# Reading a nanobody interface on ribosomal protein bL17

The surface this nanobody covers on bacterial large ribosomal subunit protein bL17 consists mainly of strands and an adjoining loop, with helical residues alongside. Every structure and outcome here is computed, and no affinity has been measured.

Target sequence: MARRNIRGKTGVRFKAGWTKAKNKSMLRNVVSELIVYGRVKVTHATAKQLVSLADRLVTYAKRGDLHSRRLAARYVRPIIADKKTGQTALQKLFDEVAPRYVDRNGGYTRILKLDNREGDNAPICLVELV

Starting nanobody: QVQLVESGGGLVQAGGSLRLSCAASGFTFSRNIMHWYRQAPGKEREWVAAISSSGSRTHYADSVKGRFTISRDNAKNTVYLQMNSLKPEDTAVYYCNVREWRGNRYLGDYWGQGTQVTVSA

A model of the two together, with the target as the first chain:
């Protein structure tokens, strides 16, 4: 085998930190879209990571204090959720998303398996806030 | 123009059954995941079930799992919800839903007008 896809396997030629940094960047993007739009399409592998992160972020937002807001800001991108008001994704998480779940402890997302993607047969999921 | 038209609602006694239909047009039905939602009086709209574009994968809210069955007929551009063992708690307006996507980016929802389901004790 003359070539290997190192990103699809445990990192043979990449430093683990570099691979972890790219994964974190991707998760920041998709969790921010999940907060803003309430749903995203991702691979099943990404969906598993996204659920864990989303649960943590909603938990931070339910606490609502400054420390929790700083923790959430490490993942939530500074994107605009509502162009009319200038609301940010972080504001939406704390002011709109978290209040919906005051009576729930964890399990803030659902994963819906879709048909596999035709080209590469990748397992695709729809991840939504409940 | 996307259109979703629900039908099959009505009044039924607890323990009874109903089958809802949703006729779809204005988009490529066979390429889209379809959803059922419901909204009880004074409550927010809640998700009920989903079915993948081919029909091979189905998903249910815990409150209806084992009692409701979602299905589709891609030749007729129609999605169904078979509701068995109905309870008064199932009383709601039931909505069919499809989502618009550009690649992986969510763009919005299309909703039908809804069909009323009332389950008497």

Residues are numbered sequentially along each chain, not by an antibody scheme. Each variant is compared with the working design, the best one so far, and all mutations are in the binder.

## Variant 1

Q: True or false: R99->T strengthens predicted binding.

A: True, predicted binding improves. In CDR3, R99 forms a salt bridge with target E128 but sits against the like-charged target R39. Threonine keeps touching R39, while binder H35 and Y37 gain hydrogen bonds to E128 and R39, respectively. Relieving repulsion probably outweighs the lost bridge. T99 joins the working design.

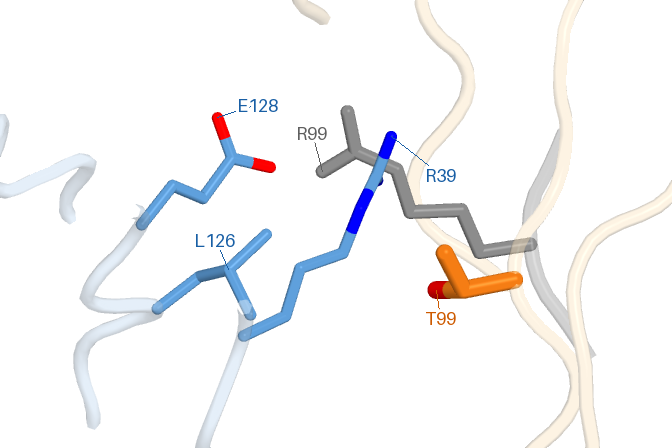
R99->T beside target R39, L126 and E128, with the old side chain gray, the new one orange and target residues blue. In every panel, a dashed line is a polar contact in that particular model; the description keeps to bonds found in a majority of the models.

## Variant 2

Q: Is N32->E worth synthesizing for tighter binding?

A: Likely so, as it is predicted to bind better. Neither side chain at this CDR1 position touches the target steadily, so direct contacts do not explain the gain. Elsewhere, binder T99 now hydrogen bonds to target R39, and binder N104 meets target K41. E32 is kept.

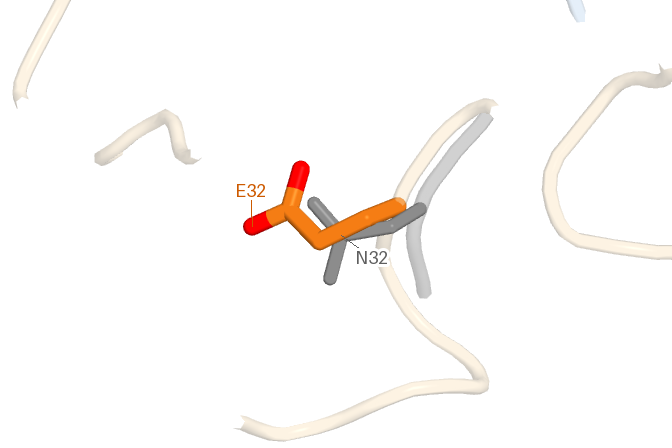
N32->E, with no target residue near enough to draw.

## Variant 3

Q: With I33->L, would the binder hold on more firmly?

A: No, about as firmly, by prediction. In CDR1, I33 rests against target L114 and L126, whereas leucine reaches only L114. Either aliphatic residue seems to suit this hydrophobic patch. I33 stays.

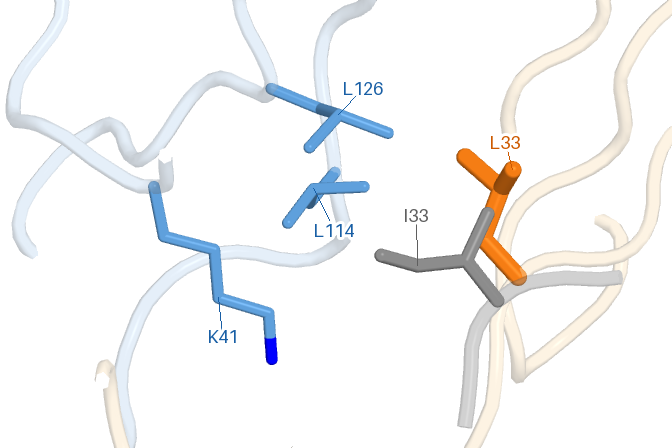
I33->L near target K41, L114 and L126.

## Variant 4

Q: Does N97->D/Y106->R make the binder stick better?

A: No, predicted binding worsens. In CDR3, D97 turns a hydrogen bond with target R39 into a salt bridge, and R106 lies against target Y37 as the tyrosine did. Binder N104 loses touch with target K41. These contacts do not clearly explain the decline or single out either mutation. The pair is dropped.

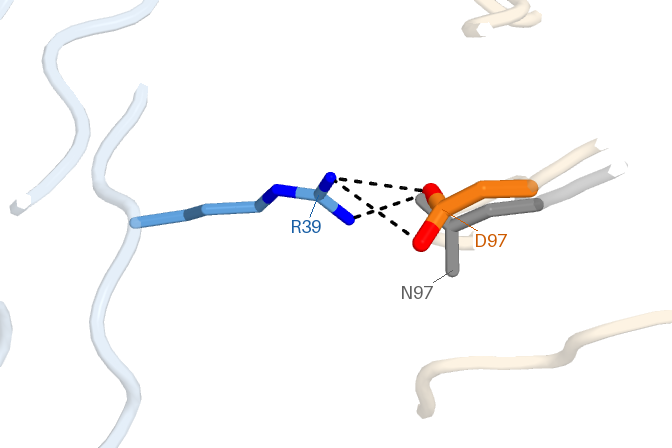
N97->D beside target R39.

## Variant 5

Q: Tighter or looser binding after S53->D?

A: Neither, in the prediction. S53 in CDR2 hydrogen bonds to target D115, while aspartate merely touches it and brings like charges together. That this costs so little suggests the hydrogen bond is dispensable. S53 stays.

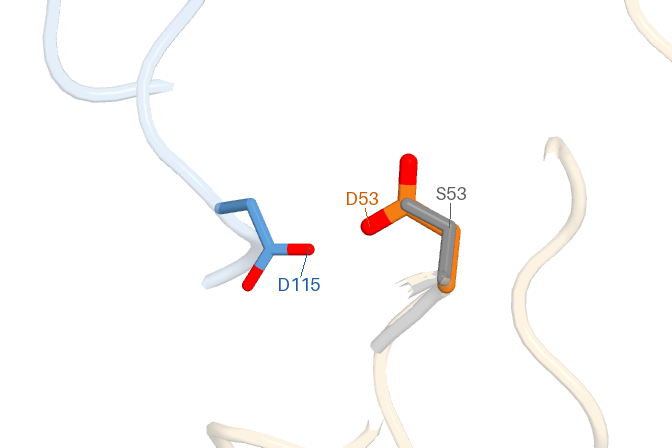
S53->D beside target D115.

## Variant 6

Q: Is T99->I an upgrade or a downgrade?

A: A predicted downgrade. Isoleucine presses against target R39 and L126 but cannot make threonine's hydrogen bond to R39. Hydrophobic contact appears to be a poor substitute beside this charged group. T99 stays.

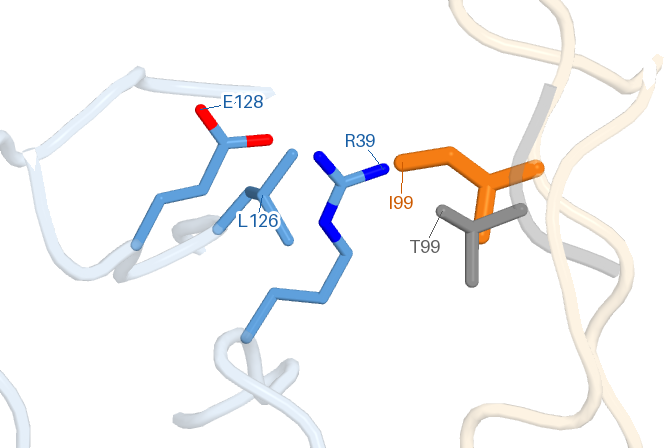
T99->I near target R39, L126 and E128.

## Variant 7

Q: True or false: H35->R strengthens predicted binding.

A: False; predicted binding weakens. H35 in CDR1 touches target R39 and hydrogen bonds to target E128. Arginine forms a salt bridge with E128 but approaches target R39 and R110, and binder N97 loses its bond to R39. As at position 99, repulsion seems to outweigh the bridge. H35 stays.

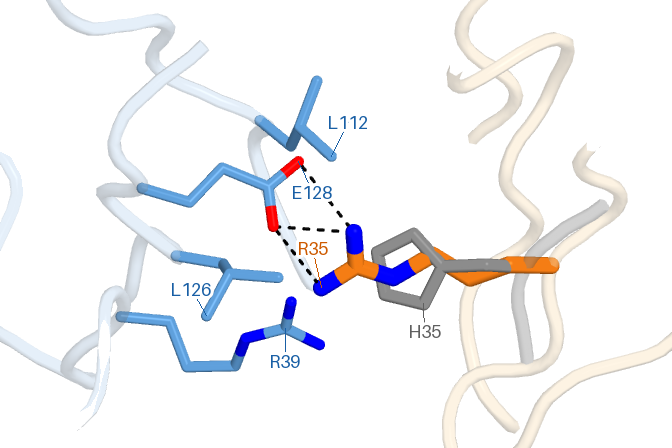
H35->R near target R39, L112, L126 and E128.

## Variant 8

Q: Is S52->G worth making for a tighter binder?

A: Probably not; predicted binding looks unchanged. Glycine gives up this CDR2 serine's contact with target L114 and hydrogen bond to target D115, and binder S54 and S56 also release D115. New links may compensate, including a salt bridge from binder R31 to target E118 and a hydrogen bond from binder R57 to target N116. S52 stays.

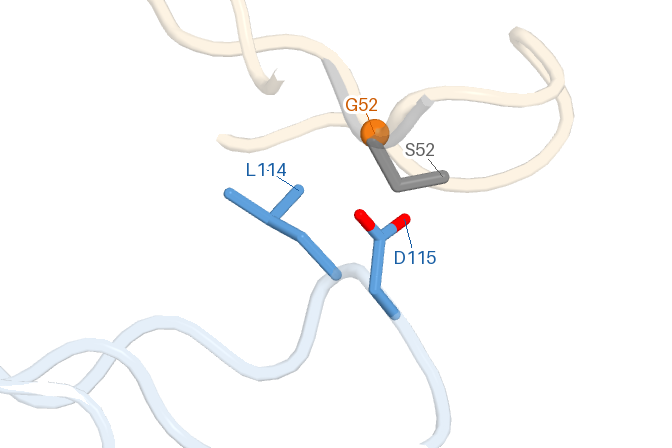
S52->G near target L114 and D115.

## Variant 9

Q: Would D109->Y give the binder a firmer hold?

A: No, the modelled hold is less firm. D109 in CDR3 forms a salt bridge with target R39, whereas tyrosine only leans against it. Losing a polar partner for that arginine is the likely cost. D109 stays.

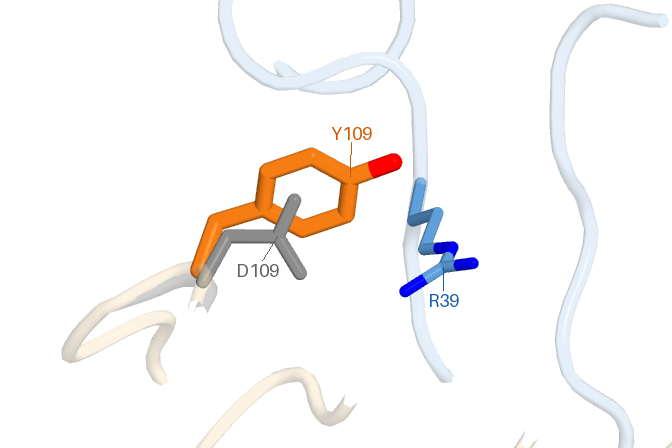
D109->Y beside target R39.

## Variant 10

Q: Does S54->P/N104->F help the binder stick?

A: Yes, predicted binding improves. In CDR3, N104 touches only target K41, while phenylalanine also reaches target V42 and I124. In CDR2, proline rests on target D115 in place of serine's hydrogen bonds, and binder S53 loses its bond there too. Wider hydrophobic coverage is a plausible reason, but neither mutation is tested alone. Both enter the working design.

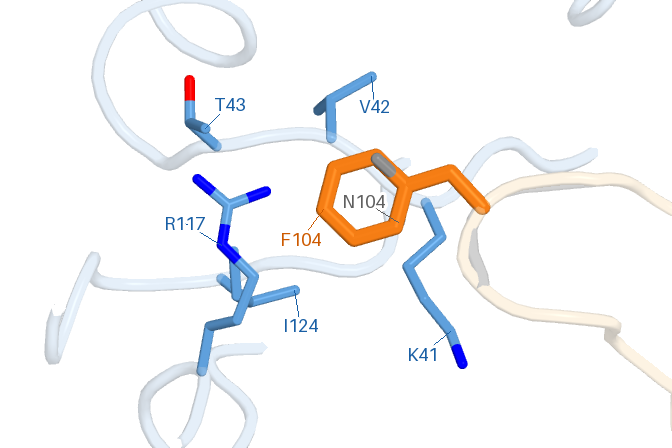
N104->F near target K41, V42, T43, R117 and I124.

## Variant 11

Q: Tighter or looser after I33->R/N97->L?

A: Much looser, by prediction. R33 gains a salt bridge with target D115 but leaves target L126 and brings its charge near target K41. L97 hardly reaches target R39, losing asparagine's hydrogen bond, and binder H35 lets go of R39 too. Either mutation could be responsible, and neither is kept.

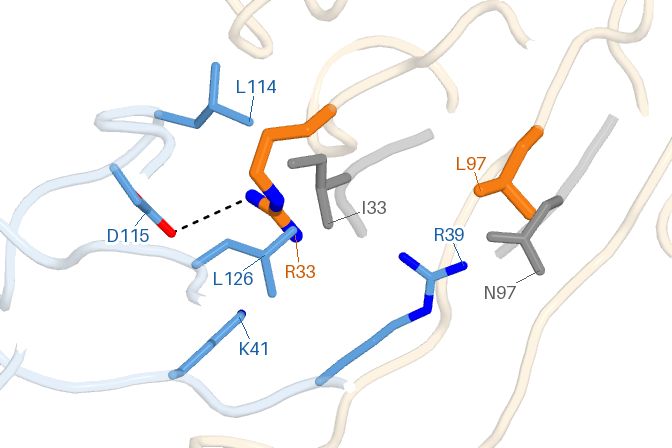
I33->R/N97->L near target R39, K41, L114, D115 and L126.

## Variant 12

Q: For binding, is Y106->D an upgrade or a downgrade?

A: A large predicted downgrade. Y106 lies against target Y37, while aspartate makes no lasting contact. Binder R105 and L107 meet that tyrosine instead, but binder W101 loses target V40, F104 loses target K41 and H35 loses its bond to target R39. A large side chain here may help position CDR3. Y106 stays.

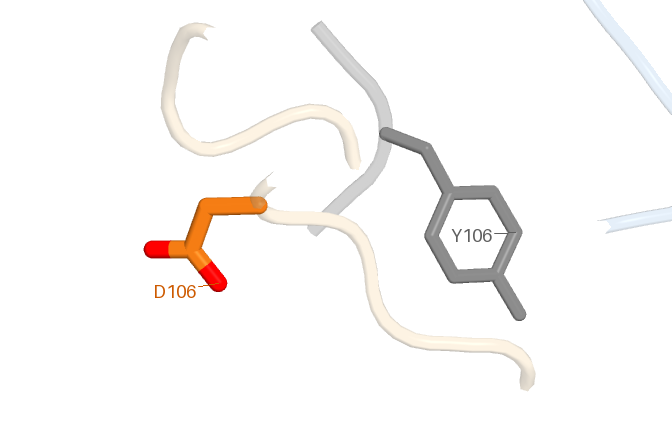
Y106->D, with the old binder laid onto the new pose and no target residue near enough to draw.

## Variant 13

Q: True or false: H35->Y strengthens predicted binding.

A: False; predicted binding is essentially unchanged. H35 in the current working design touches and hydrogen bonds to target R39. Tyrosine does both with R39 and with target E128. Either polar ring seems adequate, and the extra contacts bring no clear benefit. H35 stays.

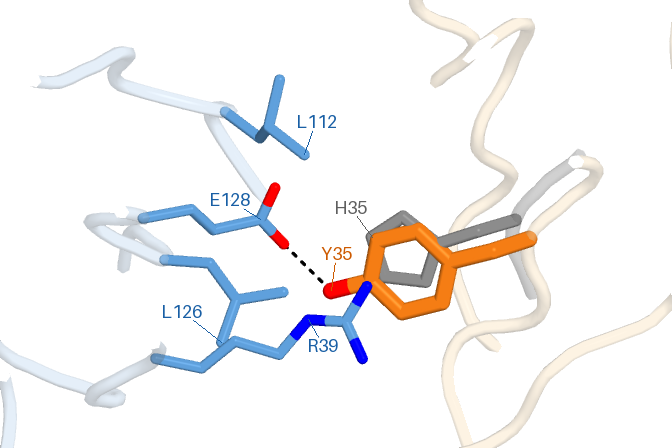
H35->Y near target R39, L112, L126 and E128.

## Variant 14

Q: Is H35->Q/S56->Y worth synthesizing for tighter binding?

A: No, it is expected to bind worse. Q35 hydrogen bonds to target E128 but abandons target R39. In CDR2, Y56 has no steady contact where serine bonded to target D115, and binder S52 also loses its bond to D115. Losses at either site could account for the decline. Both mutations are dropped.

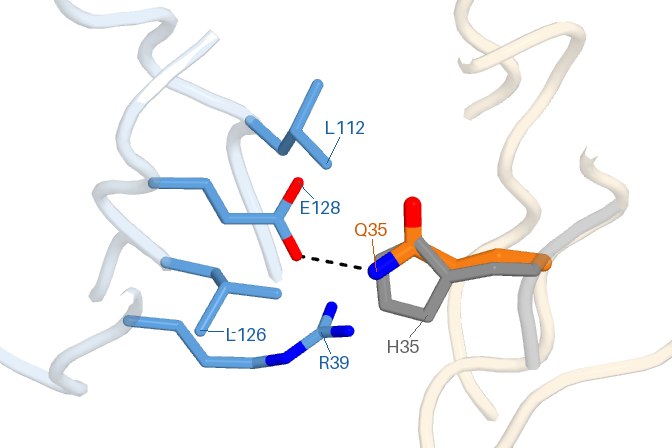
H35->Q near target R39, L112, L126 and E128.

## Variant 15

Q: Would the binder hold more firmly with D109->Q?

A: No, the predicted hold is about the same. Glutamine replaces the salt bridge to target R39 with a hydrogen bond. Set beside the tyrosine result, this suggests a polar bond matters more here than a negative charge. D109 stays.

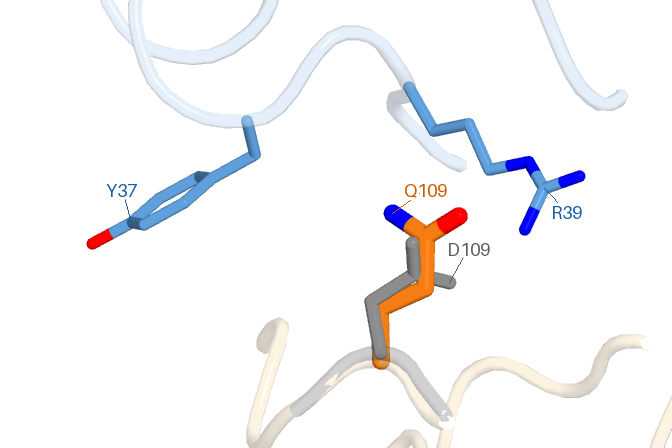
D109->Q near target Y37 and R39.

## Variant 16

Q: Does T99->D make the binder stick better?

A: No, predicted binding is far worse. Aspartate forms a salt bridge with target R39 but sits near the like-charged target E128, and binder H35 loses its contacts with R39. This mirrors arginine at the same position: either charge apparently attracts one neighbor and repels the other. T99 stays.

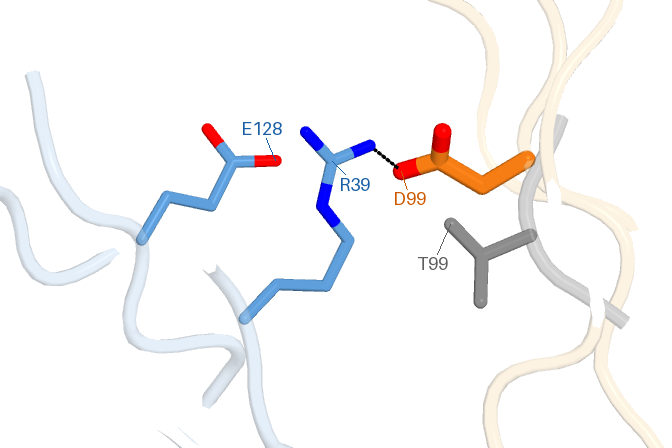
T99->D near target R39 and E128.

## The best design and what the target wants

The best design is variant 10, which carries N32->E/S54->P/R99->T/N104->F. It is predicted to bind far better than the starting nanobody, and its modelled interface is confident.

Final sequence: QVQLVESGGGLVQAGGSLRLSCAASGFTFSREIMHWYRQAPGKEREWVAAISSPGSRTHYADSVKGRFTISRDNAKNTVYLQMNSLKPEDTAVYYCNVTEWRGFRYLGDYWGQGTQVTVSA

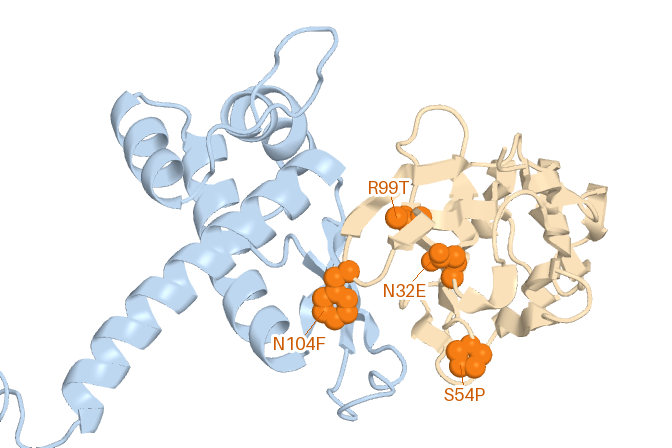
The final complex, with the target pale blue, the binder pale orange and side chains that differ from the start as orange spheres.

The predictions favor polar partners around target R39, supplied by binder H35, Y37, N97, T99 and D109. Position 99 does best with small, neutral threonine. Position 35 accepts histidine or tyrosine, and position 109 accepts aspartate or glutamine.

Around this center, the models favor aliphatic and aromatic cover. Binder I33 meets target L114 and L126, with leucine an acceptable substitute, and binder Y106 meets target Y37. Binder F104 spans target K41, V42 and I124, though its benefit is seen only together with P54. Binder W47 on target R110 and L112, W101 on target R39, V40, K41 and L126, and H59 on target L112 and K113 also carry the interface but are never varied. The CDR2 hydrogen bonds to target D115 seem more negotiable, and E32 is favored for reasons the contacts leave open.

The predictions argue against either charge at 99, arginine at 35, aspartate at 106, and trading the polar bonds at 99 or 109 for packing alone. On this surface, a new salt bridge tends to be a poor bargain when it also brings like charges together.